# Mutating a nanobody against a Moraxella osloensis immunity protein

A tryptophan on one of the target's helices offers its broad indole ring to the binding site, with phenylalanines and charged side chains nearby. The target is the Immunity protein 63 domain-containing protein of Moraxella osloensis, possibly just one domain of it, and the binder is a nanobody. Every structure and every effect on binding described here was computed, not measured.

Target sequence: MMLTFDDIQNQIYQFGKILNIPIENLKIYNAQQIDGTPFISIIGDEYHYISMERGQILSENRAKDIDELLYWIMKDILWQEASDFELKNRRPNQDFRRLFFAKQLELMGKINSLWELKRQNEIINILSVAPYNDDI

Starting nanobody: QVKLQESGGGLVQPGESLTLSCAVSVRISGSLLMGWYRQAPGKQREMVASIDMNGYERYLDSVKGRFTVSRDNTKNTVKLQMNSLKPEDTAIYYCNALLDGSPEDKAYWGQGTQVTVSS

In silico complex, binder last:
């Protein structure tokens, strides 16, 4: 069963409530944004997550199901939350990704344990090709 | 599909300058780390310069003070300004982007651009 755009927005609000994220940072879109913020397009029985800038599609990704779409949306919201946290708490002589990844995992774990595991596996893959480097 | 395209390489004399540019086919405002690596013949690829999501720059010791990395999120480009070039800077230079935005969660490499500083 396909969720509507409003259904999706309401689920994102519920996740944000759990995470204590201000509602203005939880807004999703169903049309191109000037700043290239990704938006959702529901086409038939497919969910598309689209990044577009000045009328040009930069990326268009079809989610397998609603769970994958919600994961992508929340990962983007939590990317910003983790970035803000890391910047405010940045430690000298430490790879910034240590705090950044840890915060992402913490927040994912509060809303969905399977999403936390999925993100952890993504981070493992990232670190396999770009290991931490504290020699800054 | 994310694509990185380097430009700006060439043949120069010692002491001259070059600017390398890397055009990225997606929004780079969501990237964790972007930068430049180089590989000289018979050597392993080494990081030359990087710039993180908050603008902090890192440099290989041998290029520090001579090279400057920068990013322009509105043009989706990363640049490397190379001043006071030396023969030992001769290498193929690769743009690298570590993206961490849904669903583009990968490290990406350009095809490389040759920089040759005559000896």
């Amino acid at each position: 069963m396909m969720l509507t755009f409003d259904d999706i927005q309401n689920q994102i609000y519920q996740f944000g409530k759990i995470l204590n994220i201000p509602i203005e940072n939880l807004k999703i879109y169903n049309a191109q944004q000037i700043d290239g913020t990704p938006f959702i397009s529901i086409i038939g029985d497919e969910y598309h997550y689209i990044s577009m800038e000045r009328g040009q599609i930069l990326s268009e990704n079809r989610a397998k199901d609603i769970d994958e779409l919600l994961y992508w949306i929340m990962k983007d919201i939590l990317w910003q939350e983790a970035s803000d946290f890391e910047l405010k708490n940045r430690r000298p002589n430490q790879d910034f990704r240590r705090l950044f990844f840890a915060k992402q995992l913490e927040l994912m774990g509060k809303i969905n344990s399977l999403w936390e595991l999925k993100r952890q596996n993504e981070i493992i893959n990232i670190l396999s090709v770009a290991p931490y480097n504290d020699d800054i | 599909q994310v694509k990185l395209q380097e430009s700006g390489g060439g043949l120069v004399q010692p002491g001259e300058s070059l600017t390398l540019s890397c055009a990225v086919s997606v929004r780079i405002s969501g990237s964790l780390l972007m930068g430049w690596y180089r590989q000289a013949p018979g050597k392993q690829r080494e990081m030359v310069a990087s710039i993180d999501m908050n603008g902090y720059e890192r440099y290989l010791d041998s290029v520090k003070g001579r090279f400057t990395v920068s990013r322009d999120n509105t043009k989706n480009t990363v640049k490397l300004q190379m001043n006071s070039l030396k023969p030992e800077d001769t290498a193929i230079y690769y743009c690298n982007a570590l993206l961490d935005g849904s669903p583009e969660d990968k490290a990406y490499w350009g095809q490389g651009t040759q920089v040759t500083v005559s000896s």

Numbering runs sequentially along each chain and follows no antibody scheme. In the starting model, the nanobody's Leu32 (CDR1) and Met53 (CDR2) lay against an aromatic patch formed by the target's Trp79, Phe96, Phe100 and Phe101. CDR3 reached the target's Trp72, Lys75, Arg119 and Glu122.

A script chose the mutations, all in the nanobody. Each design was made from and compared with the current lead, initially the starting sequence.

## 1. p.Asn54Phe

Asn54, in CDR2, rested against the target's Leu87. With phenylalanine there, predicted affinity fell, and the mutation was dropped. The complex could not be modelled reliably, so whether the larger ring crowded the site remained unclear.

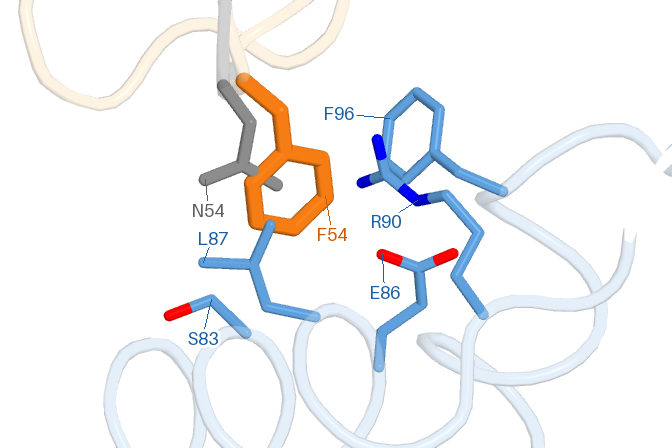
The p.Asn54Phe mutation (old side chain gray, new one orange) beside the target's Ser83, Glu86, Leu87, Arg90 and Phe96 (blue). These views use one predicted model apiece and draw its polar contacts as dashes; the discussion ignores those that don't recur across predictions.

## 2. p.Arg27His + p.Asp100Phe

Arg27 of CDR1 touched the target's Gly36 and Leu58. Asp100 of CDR3 formed a salt bridge with the target's Arg119 and hydrogen bonds with Trp79 and Gln104. The pair was computed to be unfavorable and was discarded. No dependable pose emerged. Removing the charge that paired with Arg119 was a plausible cost, though the histidine could also have contributed.

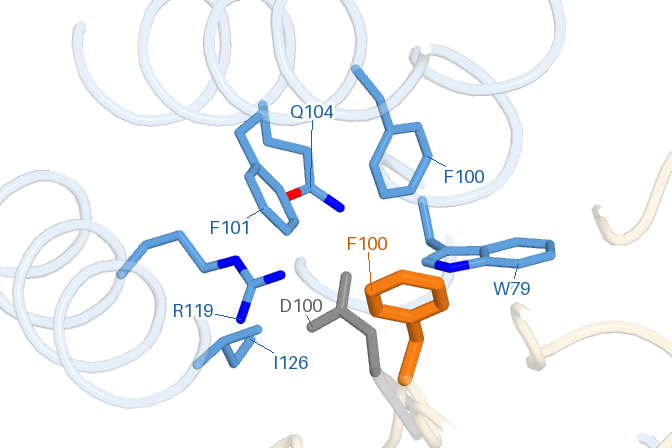
The nanobody's p.Asp100Phe near the target's Trp79, Phe100, Gln104 and Arg119.

## 3. p.Pro103Gly

Pro103, in CDR3, lay against the target's Asn61 and Trp72. Predicted binding was essentially unchanged with glycine, and the lead stayed. Gly103 only grazed the target's Asn125, and the nanobody's Asp100 and Ser102 lost hydrogen bonds. Meanwhile its Leu32 reached the target's Trp79, and its Asn54 bonded to Ser83, so gains and losses may have cancelled.

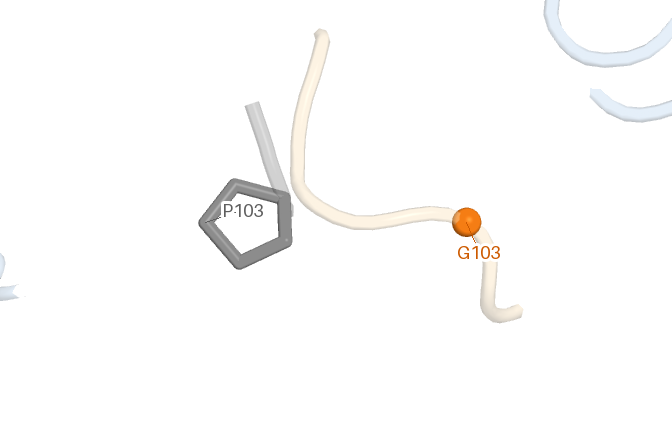
The p.Pro103Gly site, with the old binder laid onto the new pose and no target residue close enough to draw.

## 4. p.Leu33Phe + p.Asp105Gln

Leu33 of CDR1 had no consistent contact. Asp105 of CDR3 formed salt bridges with the target's Lys75 and Arg119 but sat near the like-charged Glu122. Predicted affinity rose, and this design became the current lead.

Phe33 packed against the target's Phe96 and Arg97, while neutral Gln105 stayed beside Glu122. The nanobody's Asp100 picked up a salt bridge to Lys75, although it and Ser102 lost hydrogen bonds. Added aromatic packing and relief of charge repulsion were both plausible explanations, but neither mutation was tested alone.

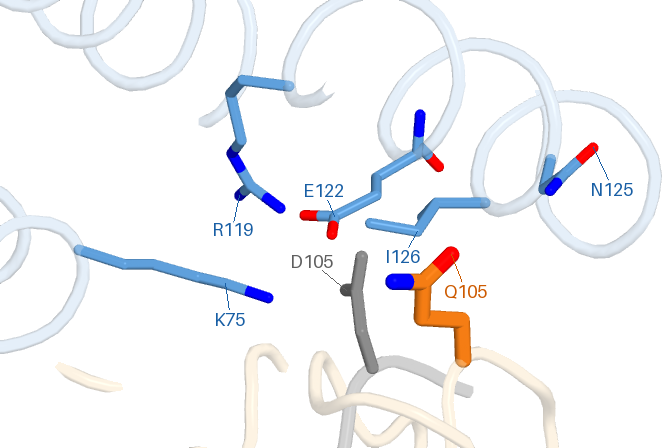
The p.Asp105Gln mutation among the target's Lys75, Arg119, Glu122 and Ile126.

## 5. p.Asn54Thr + p.Lys106Thr

Asn54 now hydrogen-bonded to the target's Ser83 and Glu86 and touched Leu87, while Lys106 of CDR3 had no regular partner. Predicted affinity was lower with the two threonines, and neither was kept. Thr54 lay against the target's Arg90 and Phe96, and Thr106 brushed Asn125, Ile126 and Val129. The nanobody also lost the salt bridges from Asp52 to Arg90 and from Asp100 to Lys75, which may explain the decline.

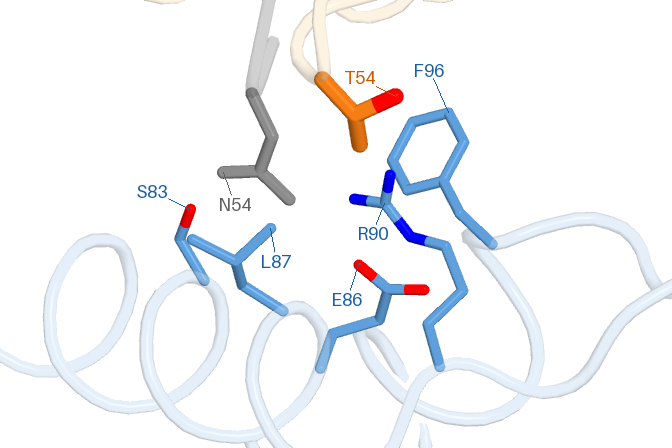
The p.Asn54Thr mutation near the target's Ser83, Glu86, Arg90 and Phe96.

## 6. p.Asn54Phe

Phenylalanine again replaced Asn54, this time removing hydrogen bonds to the target's Ser83 and Glu86. The mutation was predicted to be tolerated, with no clear gain, so the lead stood. The ring spread across the target's Ser83, Glu86, Leu87, Arg90 and Phe96, perhaps making up in packing for the lost bonds. The contrast with design 1 suggested that its effect depended on the surrounding sequence.

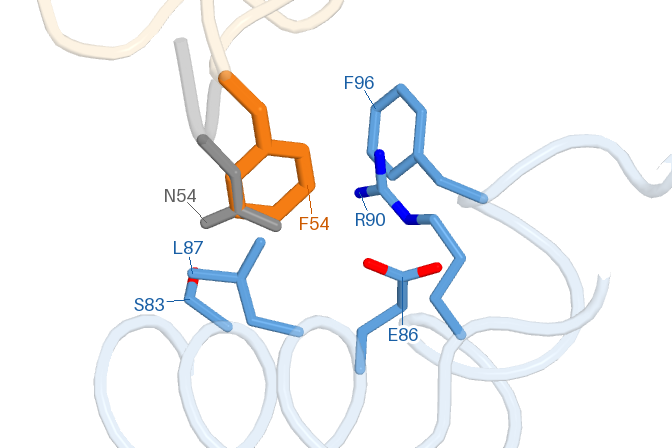
The p.Asn54Phe mutation with the target's Ser83, Glu86, Leu87, Arg90 and Phe96.

## 7. p.Arg58Gly + p.Ser102Thr

Arg58 of CDR2 lay against the target's Ile136 and hydrogen-bonded to its backbone. Ser102 of CDR3 only skimmed the target's Asn61 and Lys75. Together the mutations were predicted to be severely damaging and were rejected. No trustworthy complex was obtained. Glycine could not supply the arginine's side-chain contacts, a likely cost, but the threonine's share was unknown.

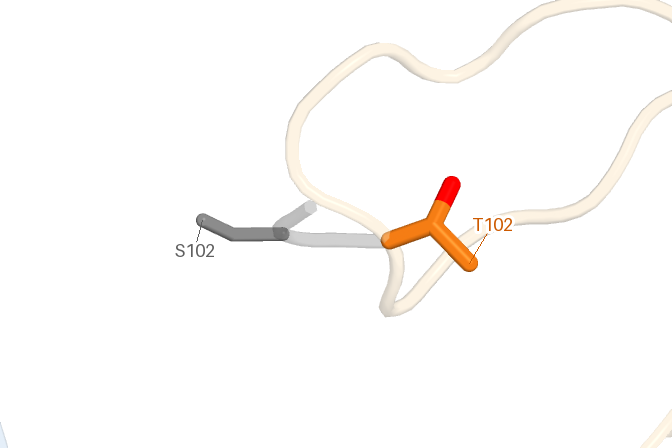
The p.Ser102Thr site, with the variant laid onto the earlier design's pose and no target residue near enough to show.

## 8. p.Asn54Lys + p.Tyr56Phe

Asn54 bonded to the target's Ser83 and Glu86, and its CDR2 neighbour Tyr56 rested on Leu87 and Arg90. Predicted binding was greatly reduced, and the lead was retained. The variant's placement was uncertain. Lysine may have brought a positive charge too near the target's Arg90, or the tyrosine hydroxyl may have mattered in a way its contacts did not reveal.

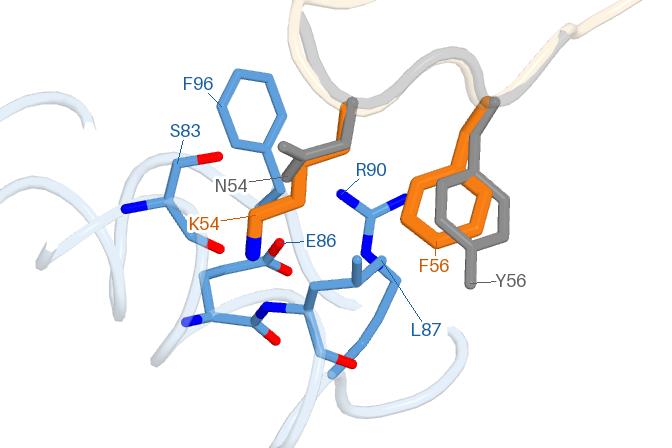
The p.Asn54Lys + p.Tyr56Phe variant laid onto the earlier design's pose, by the target's Glu86, Leu87 and Arg90.

## 9. p.Leu98Ile

Leu98, in CDR3, touched the target's Ala130. Changing it to its isomer made predicted affinity fall steeply, so leucine stayed. There was no reliable pose to inspect, and that modest contact hardly explained the loss. Isoleucine branches closer to the backbone and may have disturbed the loop's shape.

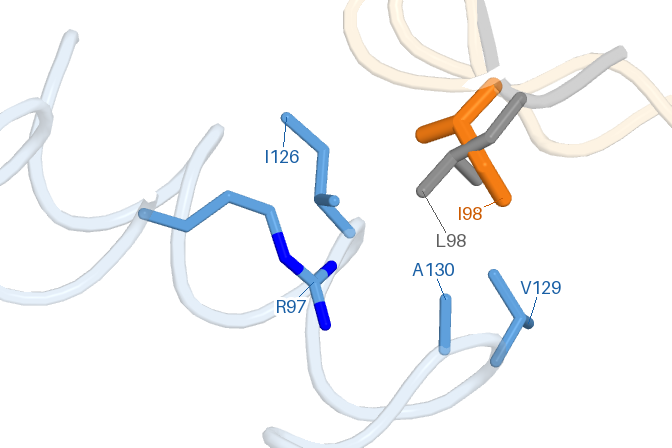
The p.Leu98Ile mutation near the target's Arg97, Ile126, Val129 and Ala130.

## 10. p.Phe33Arg

Phe33 lay against the target's Phe96 and Arg97. Arginine was computed to be highly unfavorable and was not adopted. Although no convincing pose resulted, the chemistry suggested a reason: a ring suited to both neighbours had given way to a positive charge beside the already positive Arg97.

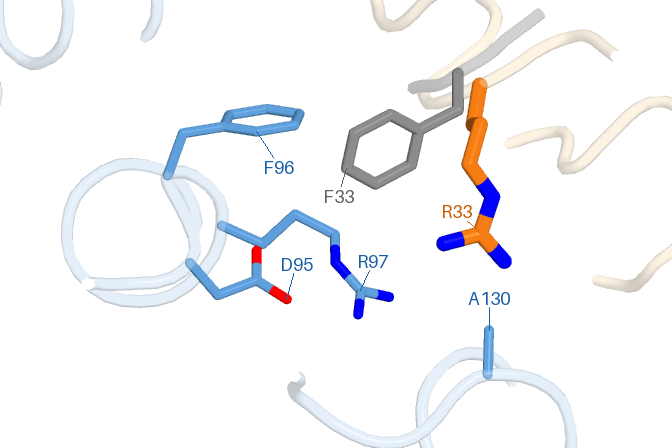
The p.Phe33Arg mutation beside the target's Asp95, Phe96 and Arg97.

## 11. p.Leu32Pro + p.Leu98Ile

Leu32 nestled among the target's Trp79, Phe96, Arg97, Phe100, Phe101 and Ile126, while Leu98 touched Ala130. Predicted affinity was far lower, and the pair was set aside. The binding mode was unresolved. Proline could have reduced packing and bent CDR1, but p.Leu98Ile had caused a large drop alone, so proline's effect could not be judged.

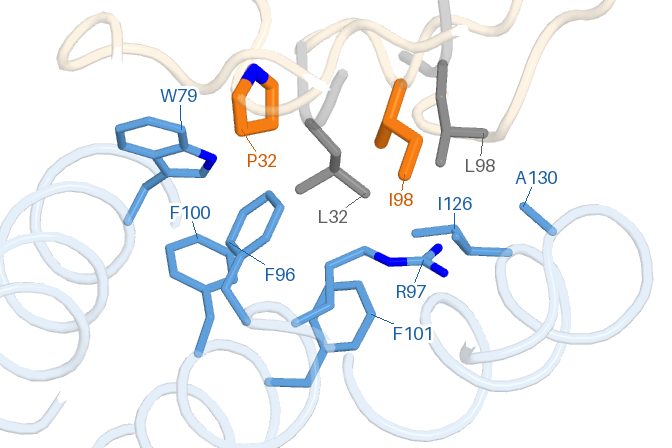
The p.Leu32Pro + p.Leu98Ile mutations with the target's Trp79, Phe96, Phe100, Phe101 and Ala130.

## 12. p.Gly30Tyr

Gly30, in CDR1, made only glancing contact with the target's Trp79. Tyrosine was predicted to be advantageous, and this design took over as the current lead. The new ring packed against the target's Asp76 and Trp79. It probably helped by covering surface that glycine, with no side chain, had left open.

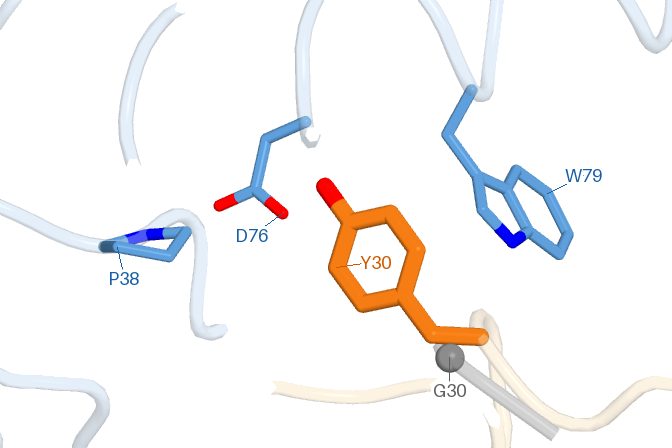
The p.Gly30Tyr mutation near the target's Pro38, Asp76 and Trp79.

## 13. p.Asp100Met

The nanobody's Asp100 formed salt bridges with the target's Lys75 and Arg119 and touched Trp79 and Ile126. With methionine, predicted binding was sharply reduced, and aspartate was kept. The model settled on no credible arrangement. As with phenylalanine in design 2, an uncharged side chain presumably left the target's positive charges without their partner.

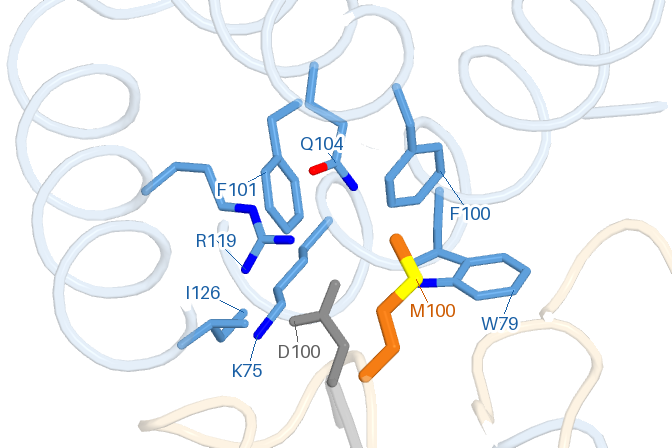
The p.Asp100Met variant laid onto the earlier design's pose, among the target's Lys75, Trp79 and Arg119.

## 14. p.Leu32Ile + p.Asn54Met

Leu32 sat in the target's aromatic patch around Phe96, Phe100 and Phe101, and Asn54 bonded to Ser83 and Glu86. This combination was predicted to be very damaging and went no further. Its pose was too uncertain to read. Because position 54 had accepted phenylalanine in design 6, a poor fit of isoleucine was a reasonable suspicion, though an untested one.

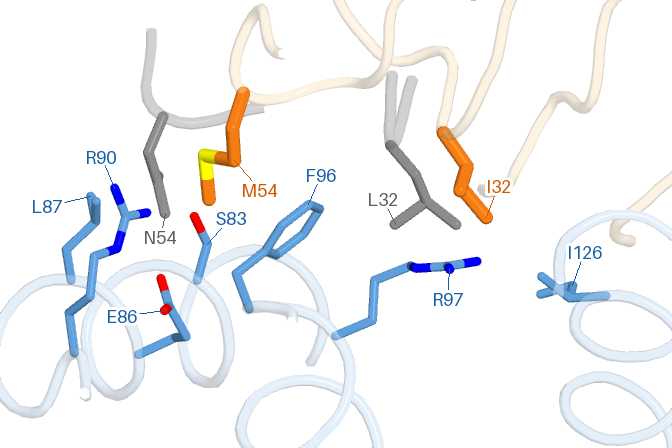
The p.Leu32Ile + p.Asn54Met mutations near the target's Ser83, Glu86, Phe96 and Arg97.

## 15. p.Ser102Pro + p.Pro103Gly

Ser102 lightly touched the target's Asn61, Trp72 and Lys75, and Pro103 grazed Asn61. Predicted binding was improved, and both mutations entered the current lead.

Pro102 packed against the target's Tyr49, Asn61 and Trp72, with Gly103 just reaching Trp72. The nanobody's Gly101 gained a backbone hydrogen bond to Lys75, while its Tyr30 lost contact with Trp79. Shifting the proline probably presented its ring better to the aromatic residues. Glycine alone had been neutral in design 3, but in a different background, so the credit stayed with the pair.

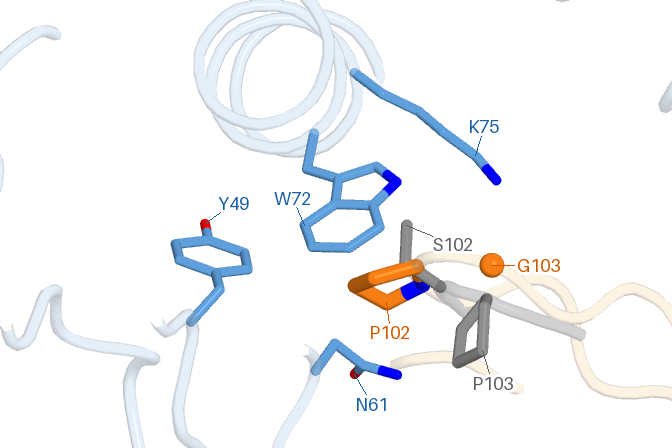
The p.Ser102Pro + p.Pro103Gly mutations beside the target's Tyr49, Asn61, Trp72 and Lys75.

## 16. p.Leu99Ile

Leu99, in CDR3, had no persistent contact with the target. Isoleucine was computed to be favorable and was carried forward in a new lead. Ile99 had no steady partner either, but the nanobody's Pro102 gained a backbone hydrogen bond to the target's Asn61. The benefit was probably indirect, through the shape of the loop.

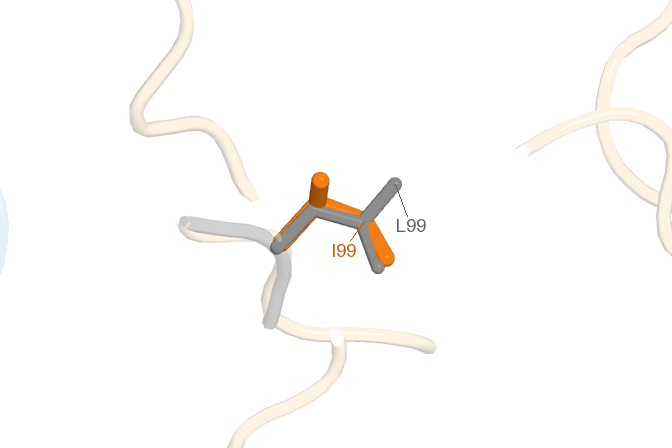
The p.Leu99Ile site, with no target residue close enough to draw.

## 17. p.Gly103Ala + p.Gln105Asn

Gly103 skimmed the target's Trp72, and Gln105 lay against Glu122 and Ile126. Predicted affinity fell, leaving the lead in place. Ala103 packed on Trp72 and Asn105 kept the glutamine's partners, but the backbone bond from the nanobody's Pro102 to Asn61 disappeared. Either mutation might have nudged the loop out of position.

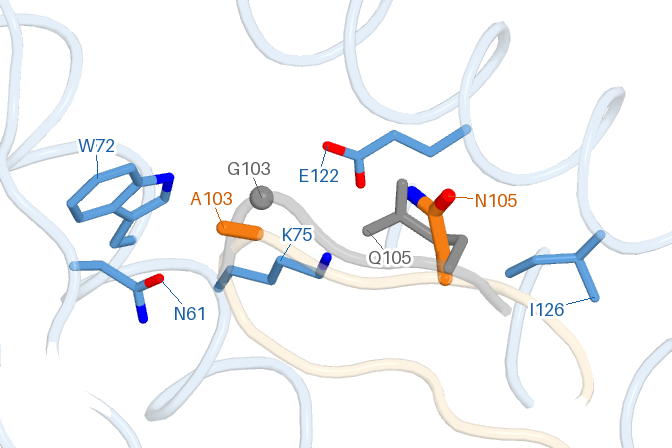
The p.Gly103Ala + p.Gln105Asn mutations near the target's Asn61, Trp72, Glu122 and Ile126.

## 18. p.Leu32Asn + p.Phe33Ile

Leu32 contacted the target's aromatic patch, Arg97 and Ile126, while Phe33 lay on Phe96 and Arg97. The pair was computed to be unfavorable and was not retained. Ile33 kept the same partners, but Asn32 no longer reached the target's Phe100, Phe101 or Ile126. The nanobody's Arg27 and Leu98 also lost contacts. A polar amide probably suited this greasy patch poorly, although the two effects were not separated.

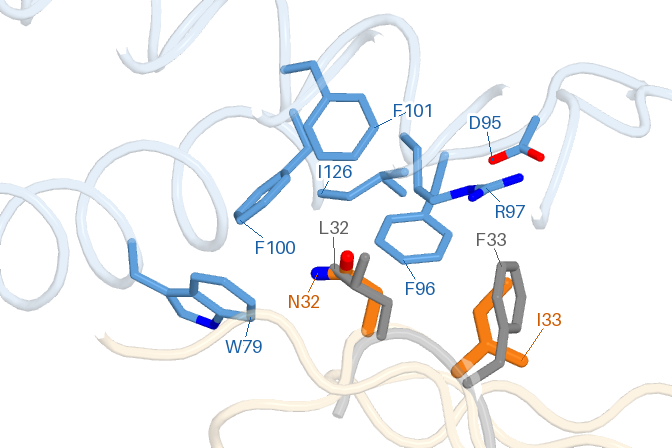
The p.Leu32Asn + p.Phe33Ile mutations with the target's Trp79, Phe96, Arg97, Phe100 and Phe101.

## The resulting nanobody

Design 16 was the best overall, carrying p.Gly30Tyr + p.Leu33Phe + p.Leu99Ile + p.Ser102Pro + p.Pro103Gly + p.Asp105Gln. Its predicted affinity was far higher than the starting nanobody's, and its interface was modelled with confidence.

Final sequence: QVKLQESGGGLVQPGESLTLSCAVSVRISYSLFMGWYRQAPGKQREMVASIDMNGYERYLDSVKGRFTVSRDNTKNTVKLQMNSLKPEDTAIYYCNALIDGPGEQKAYWGQGTQVTVSS

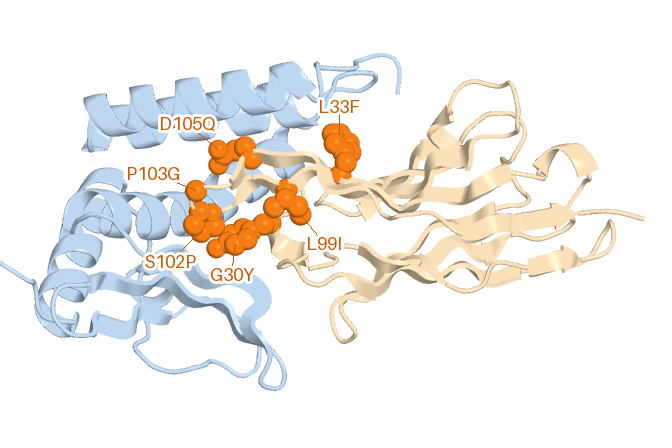
The whole final complex, with the target pale blue, the nanobody pale orange and the side chains that differ from the start as orange spheres.

## What this target wants from a binder

The predictions favored nonpolar packing on the target's aromatic patch, supplied by the nanobody's Leu32, Phe33 and the never-mutated Met53. Beside it they favored tyrosine at position 30, which in the final model hydrogen-bonded to the target's Asp76.

In CDR3, they favored an acidic residue at 100 facing the target's Lys75 and Arg119, and leucine at 98. The preferred loop also had isoleucine at 99, a proline-glycine pair at 102 and 103 by the target's Trp72, and neutral glutamine at 105 beside Glu122. In CDR2, the best model kept Asp52 paired with the target's Arg90, Tyr56 on Leu87 and Arg58 on Ile136. Position 54 suited asparagine, with phenylalanine tolerated in one background.

The clearest things to avoid, according to the predictions, were arginine at 33, isoleucine at 98 and a hydrophobic replacement for Asp100. Replacing Leu32 or Arg58 also looked risky, though those changes were only ever tested alongside others.